The binder covers a patch of phosphinothricin N-acetyltransferase, an enzyme from a bioreactor metagenome, that has two kinds of surface. On one side, helices present leucine, alanine and proline, with a lysine nearby. On the other, charged residues flank a glycine in a turn between two strands.

Target sequence: MIRKAMLADAPAIAKIYEYYVLETTITYEVEPPDAKEMSNRWKNISANYPYLVMEEKGRVIGYAYAARFRERKAFDPTTEVSIYLDKDYCADGRGPMLMKALFKELEAYPYATAVACISSNNEFSAKFCKKVGFHYVGTLENVGYKKNQWLGLAEYTKKLGGWEKHR

The starting design, a 66-residue minibinder: KEEIISLLKKVKNQKEFQKAAPIVAKYVEENLSGQDKIDGLHFIYALEEYYTKADVNFFISFLEEQ

In silico complex, binder last:
């Protein structure tokens, strides 16, 4: 089941994200935020953007959200999207299903472009982005450093319905 | 409030939480209002369905802020 995130989801969201912070180069955060910090991030994001969770048998197994892309006003038509699945639930079409639900929620918003930024060595996320309709734009090479390696930031974009509805 | 938090600190599994849930729900319904009441009831529903120690501890922290 895919639904809007709630305050009570914060511990599960933090636990899912903690794995990626500590054990991978998929995110460039190096210190995992706790449930309180994740709840604050959720409150700030969900004030203006969709923030969804995927739940199976009462367990939150993934989350996805849209957020502000850049501060300057000219970037207002663009949103940056993020998705994380519980490490044990990364198969069986769950990622595409959750991201498609996020894009459906975004139809009520005036955004024209979605951006996804992923680690340059993350082949799974690169294939995922293409599967859900993103196209590759380019990589900022060697802009991050984590787990004793230099990492690039691969940039993907997808056209949203807001081109005609931009305010 | 102190009695509810003490009760929750003793919970060690889903069955124990399910036994406590009616008492905790009554407290939330009688003592919280607006979004805080909605959030409190969501915590209880989620924990009745799927218990973790981290979720109970976060719920305790939520109650302590009320």
């Amino acid at each position: 089941m895919i639904r809007k995130a709630m305050l009570a989801d914060a511990p599960a969201i933090a636990k899912i994200y903690e794995y990626y912070v500590l054990e991978t180069t998929i995110t460039y955060e190096v210190e995992p935020p706790d449930a309180k910090e994740m709840s604050n991030r959720w409150k700030n994001i969900s004030a203006n953007y969709p923030y969804l969770v995927m739940e199976e048998k009462g367990r939150v197994i993934g989350y996805a959200y849209a957020a502000r892309f850049r501060e300057r006003k000219a970037f207002d038509p663009t949103t940056e999207v993020s998705i994380y699945l519980d490490k044990d639930y990364c198969a069986d079409g769950r990622g595409p299903m959750l991201m498609k639900a996020l894009f459906k929620e975004l139809e009520a918003y005036p955004y024209a472009t979605a951006v996804a930024c992923i680690s340059s060595n993350n082949e799974f996320s690169a294939k995922f982005c293409k599967k859900v309709g993103f196209h590759y734009v380019g990589t900022l090479e060697n802009v991050g450093y984590k787990k004793n390696q230099w990492l690039g930031l691969a940039e993907y974009t997808k056209k949203l319905g807001g081109w005609e509805k931009h305010r | 409030k102190e009695e509810i938090i003490s009760l929750l600190k003793k919970v060690k599994n889903q069955k124990e939480f399910q036994k406590a849930a009616p008492i905790v729900a009554k407290y939330v319904e009688e003592n919280l209002s607006g979004q805080d009441k909605i959030d409190g009831l969501h915590f209880i529903y989620a924990l009745e369905e799927y218990y973790t120690k981290a979720d109970v501890n976060f719920f305790i922290s939520f109650l302590e802020e009320q």

Binder residues D39, F43, F58 and F62 gather around the target's L7, while binder E49 and Y50 lie against the turn at the target's G58. All structures and outcomes here are computed, so each change in binding is a prediction rather than a measurement.

Step 1. What happens when the binder takes F43Y and F62M together?

Result: The pair ranks worse than the start. Both phenylalanines rest on target L7, and F43 also meets target A8. The variant cannot be placed reliably, so neither substitution can be singled out.

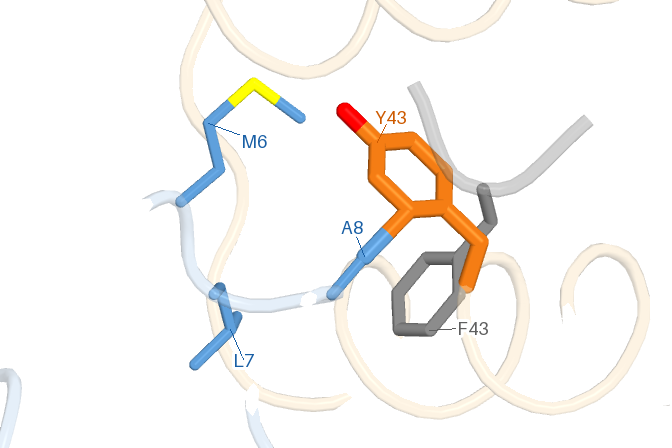
F43Y beside target M6, L7 and A8, with the old side chain gray, the new one orange and target residues blue. Dashes in these pictures mark polar contacts in a single prediction; the text follows the consensus of the predictions, so the two can differ.

Step 2. How does the larger ring of F58W fare?

Result: It is a predicted loss. Binder F58 sits among target L7, A10, P11 and A35. The tryptophan variant has no dependable position on the target, which leaves the cause open.

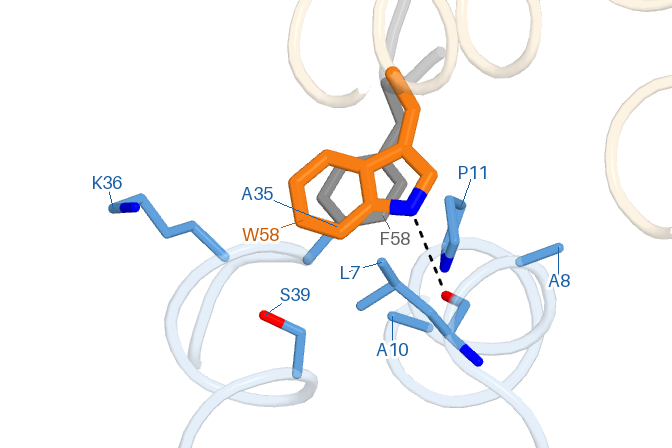
F58W with target L7, A8, A10, P11, A35, K36 and S39.

Step 3. What does F43I do on its own?

Result: The variant is inferior by the score. Isoleucine is nonpolar but may lack the ring's reach across target L7 and A8, although the modelled complex is too uncertain to confirm this.

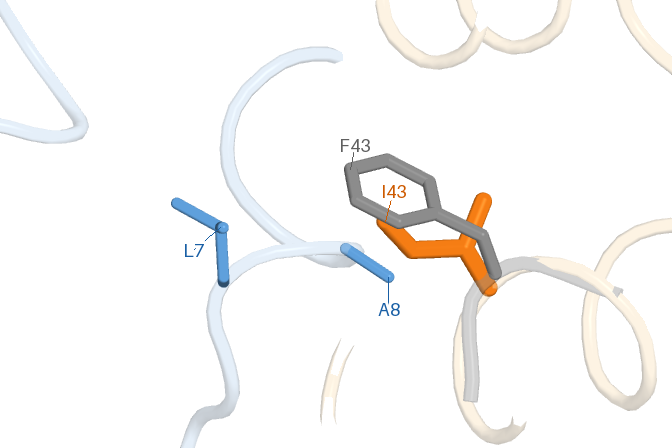
F43I laid onto the earlier design's pose, beside target L7 and A8.

Step 4. What about D55L, in the binder's fourth helix?

Result: This is a large predicted gain. Aspartate only grazes target A8, P11 and A12, whereas leucine settles against A8 and P11, and binder H42 also picks up target A8. A hydrocarbon probably suits this nonpolar spot better than a charge that prefers water. The variant becomes the best design so far, and each step builds on, and is compared with, whichever design holds that place.

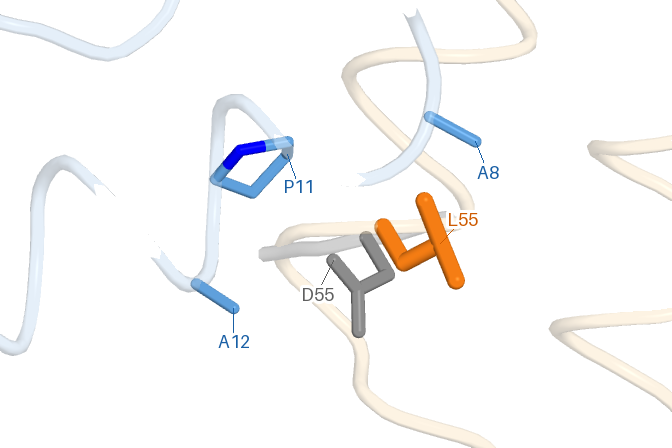
D55L with target A8, P11 and A12.

Step 5. How do F43N and E49H, both in the third helix, affect the design?

Result: It ranks far worse. The substitutions replace the ring on target L7 and A8 and the glutamate beside target K57 and G58. No reliable arrangement emerges to show which matters more.

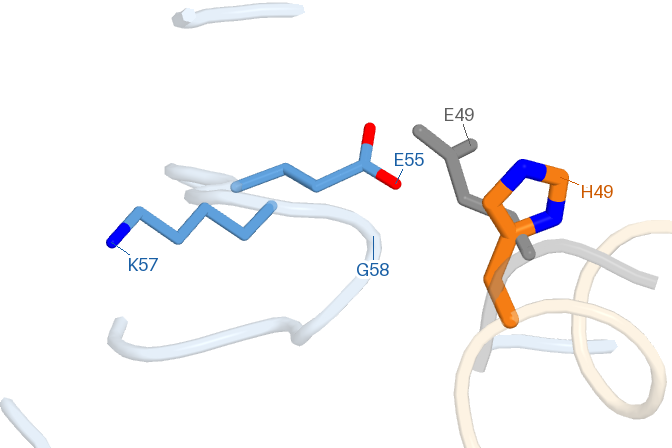
E49H with target E55, K57 and G58.

Step 6. What comes of pairing E49D with Y50E?

Result: The design is expected to be a weaker binder. Binder D49 stays near the like charge of target E55 but no longer rests on K57 and G58. In the binder's loop, E50 only brushes target G58 and R59, which tyrosine covers. Lost packing and added negative charge may both contribute.

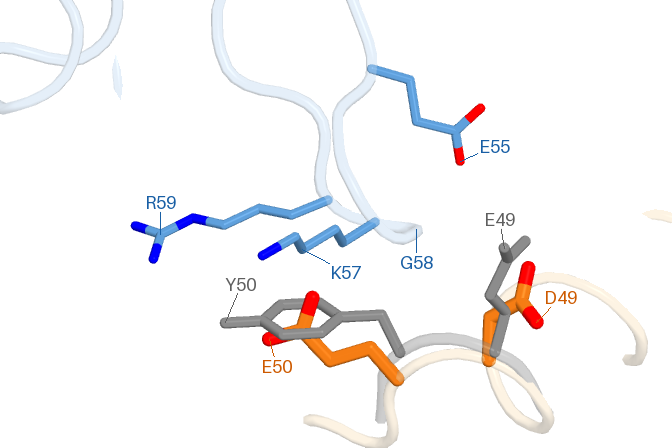
E49D and Y50E with target E55, K57, G58 and R59.

Step 7. And if A46M is combined with Y50H?

Result: The combination ranks better, and both substitutions are kept. Binder A46 has no steady contact, but methionine reaches target E55 and G58. Histidine preserves the contacts with target G58 and R59, while binder H42 lets go of target A8. Methionine's reach is a plausible source of the gain, though the two changes are not tested separately.

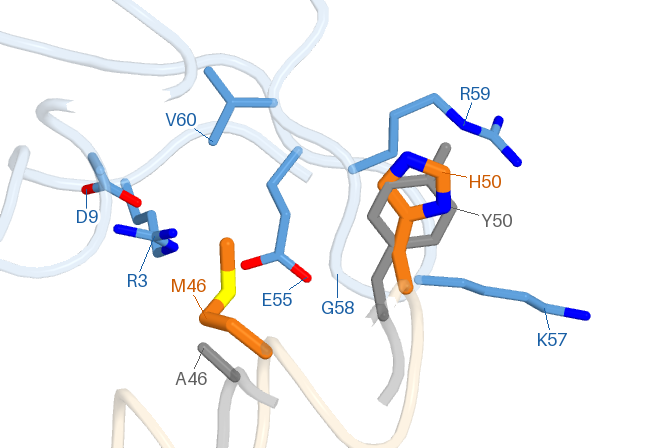
A46M and Y50H with target residues including E55, G58 and R59.

Step 8. What is the effect of Y45N with H50L?

Result: A predicted loss follows. Binder Y45 donates a hydrogen bond to target E55, which the shorter asparagine does not replace. Leucine keeps target R59 but loses G58, and binder M46 shifts from target E55 and G58 to A8. Together, the changes seem to loosen the hold on the turn.

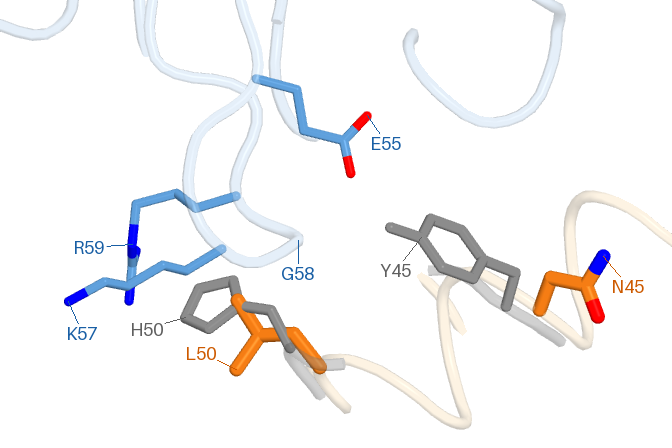
Y45N and H50L with target E55, K57, G58 and R59.

Step 9. How does E49D do alone?

Result: It is far inferior by the score. Glutamate lies against target K57, while aspartate, one carbon shorter, only skims K57 and G58. Binder M46 loses target E55 and G58, and binder H50 loses G58 too. Holding the charge closer to the backbone may unsettle this whole edge.

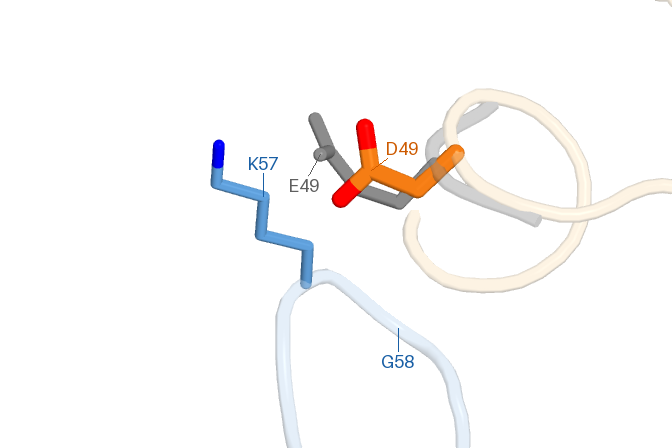
E49D with target K57 and G58.

Step 10. What does F58W do now that the binder carries M46, H50 and L55?

Result: The ranking is about level, and phenylalanine stays. Tryptophan forms a hydrogen bond to the backbone of target L7 and contacts A8, A10, P11, A35, K36 and S39. However, binder L55 loses target P11, and binder E65 loses its salt bridge to target K36. These changes appear to cancel. The contrast with step 2 suggests that a substitution's effect depends on the rest of the binder.

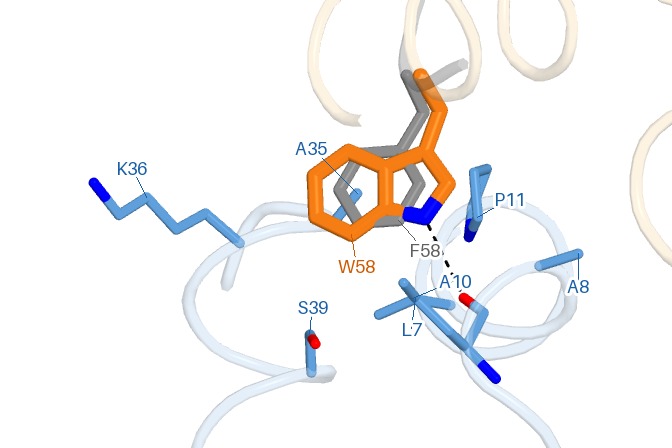
F58W among target L7, A8, A10, P11, A35, K36 and S39.

Step 11. What about adding a hydroxyl with F58Y?

Result: The design ranks worse. Tyrosine retains the ring's contacts and adds a hydrogen bond to target S39, but the salt bridge from binder E65 to target K36 disappears. The new bond may not repay that loss and the cost of taking a hydroxyl out of water.

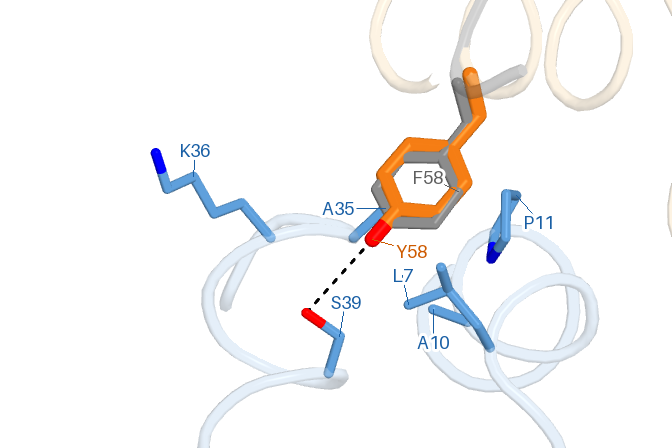
F58Y with target L7, A10, P11, A35, K36 and S39.

Step 12. How does the same position respond to F58K?

Result: The predicted loss is large. The variant has no trustworthy placement, but a flexible, charged lysine is presumably a poor match for the nonpolar surface of target L7, A10, P11 and A35.

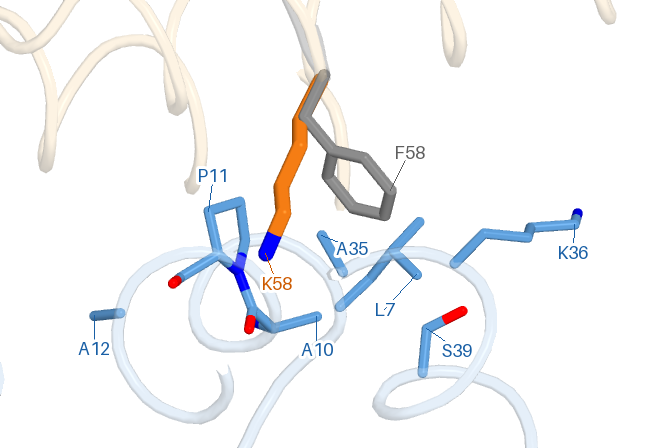
F58K laid onto the earlier design's pose, near target L7, A10, P11 and A35.

Step 13. What follows from reversing a charge with E65R?

Result: This variant is expected to be a much weaker binder. Binder E65 pairs with target K36, and arginine would put a positive charge near that lysine. Repulsion is a reasonable inference, though the new contacts cannot be assigned with confidence.

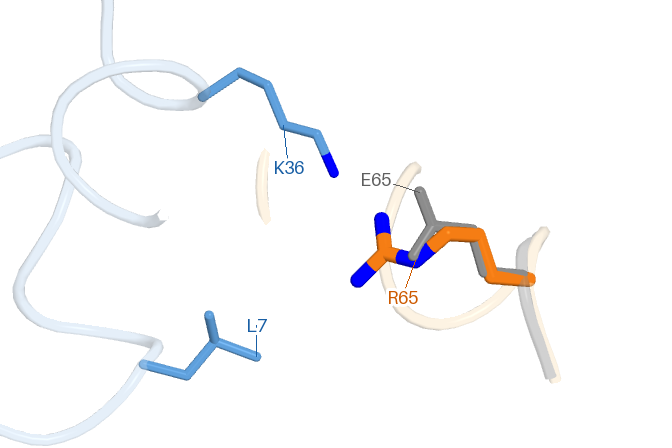
E65R laid onto the earlier design's pose, with target L7 and K36.

Step 14. What happens with the neutral amide of E49N?

Result: It is superior by the score and joins the best design so far. Both side chains rest on target K57, so the contacts do not explain the gain. Asparagine is about the size of the aspartate in step 9, which suggests that shedding the negative charge helps, perhaps because target E55 is nearby.

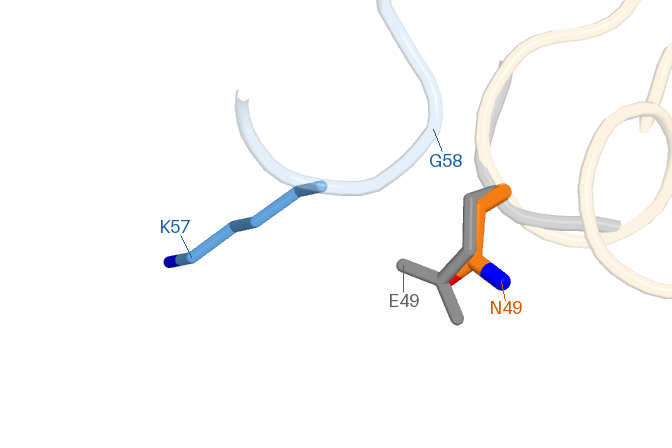
E49N with target K57 and G58.

Step 15. How do F43Y and L55I fare together?

Result: They rank far worse. Tyrosine keeps target A8 but loses L7, and isoleucine keeps target P11 but loses A8. Binder M46 and H50 both leave target G58. New contacts, from binder Y45 to target E55 and G58 and from binder M46 to target A8, evidently do not compensate.

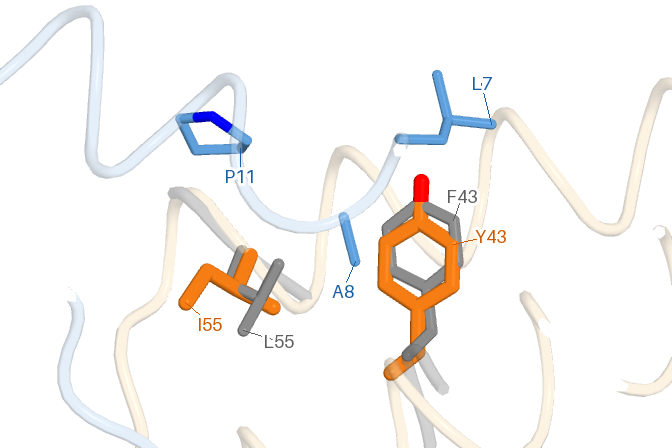
F43Y and L55I with target L7, A8 and P11.

Step 16. What does F43N do by itself?

Result: It brings a large predicted loss. Asparagine still touches target A8 but no longer reaches L7. With no other substitution involved, this is the clearest sign that binder position 43 needs to cover that leucine.

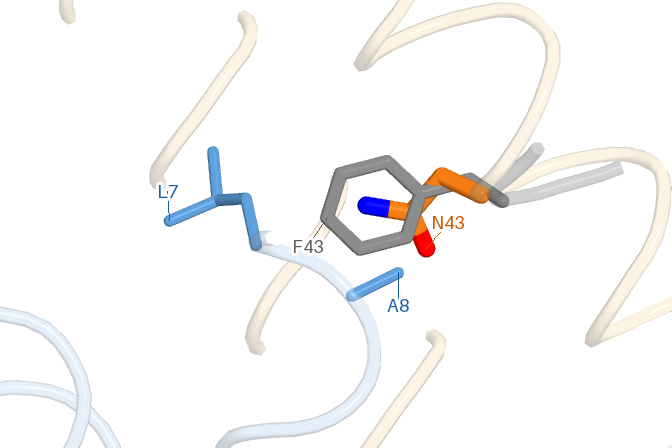
F43N with target L7 and A8.

Step 17. What if F58Y is paired with F62M?

Result: The pair is inferior by the score. Tyrosine again keeps the ring's contacts and bonds to target S39, while methionine makes only glancing contact with target L7, where binder F62 sits snugly. Since F58Y alone loses ground in step 11, methionine's share is unclear.

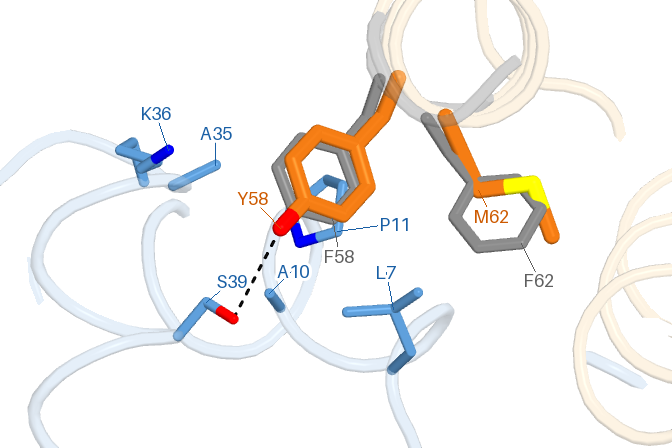
F58Y and F62M with target L7, A10, P11, A35, K36 and S39.

Step 18. Where do H42G and L55I leave the design?

Result: It is expected to bind more weakly. Glycine removes the side chain that lies on target M6, and isoleucine again misses target A8. Binder Y45 and M46 move onto target M6, with Y45 also leaning on target E55, but M46 gives up target G58. Glycine may also make the helix less stable, though the effects cannot be separated.

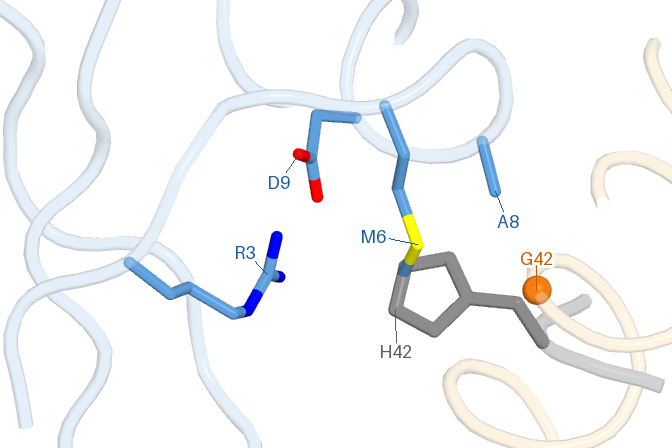
H42G with target R3, M6, A8 and D9.

Step 19. What is the outcome of Y45E?

Result: It ranks worse. The hydrogen bond to target E55 goes, and glutamate finds no lasting partner, possibly because the two acids repel. Binder H42 and M46 gain target A8, while M46 and H50 lose target G58.

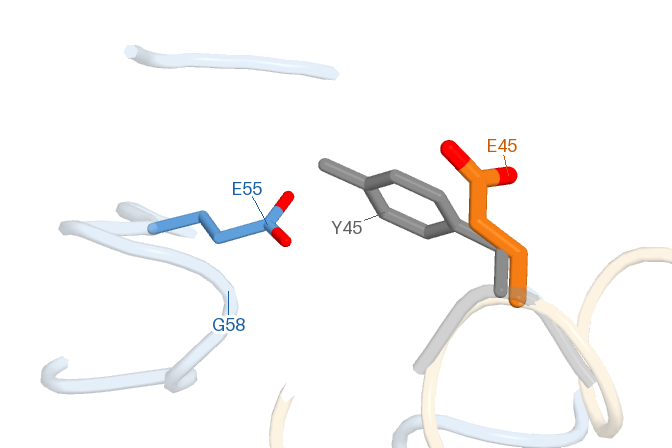
Y45E with target E55 and G58.

The best design overall comes from step 14 and carries A46M, E49N, Y50H and D55L. It ranks far better than the start, and its interface is predicted with confidence.

Final sequence: KEEIISLLKKVKNQKEFQKAAPIVAKYVEENLSGQDKIDGLHFIYMLENHYTKALVNFFISFLEEQ

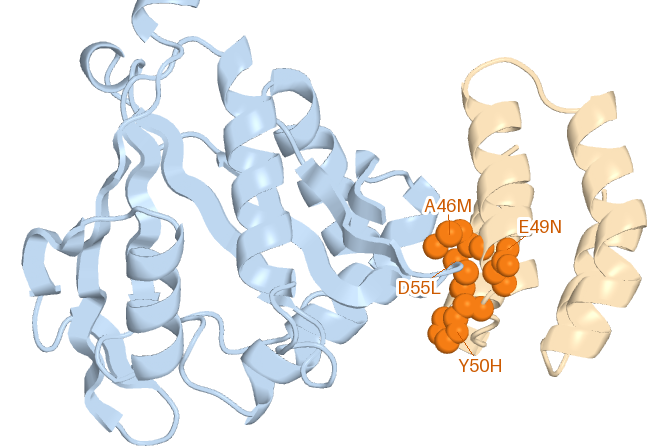
The final complex, with the target pale blue, the binder pale orange and the side chains that differ from the start as orange spheres.

On the target's helical side, the predictions favor closely fitted nonpolar side chains. Binder F43, F58 and F62 surround target L7 alongside binder D39, and leucine at binder position 55 covers target A8 and P11. Tryptophan at 58 is at best an even trade. At the margins, binder H42 covers target M6, and binder E65 supplies a negative partner for target K36.

At the turn, the predictions favor uncharged side chains that keep contact: binder Y45 bonding to target E55, binder M46 and H50 together covering target G58, and binder N49 against target K57. They argue against replacing the ring at binder position 43, putting a charge at 55 or 58, reversing the charge at 65, or placing acids at 45, 49 and perhaps 50. An extra hydrogen bond offers no predicted advantage here when it comes at the expense of existing contacts.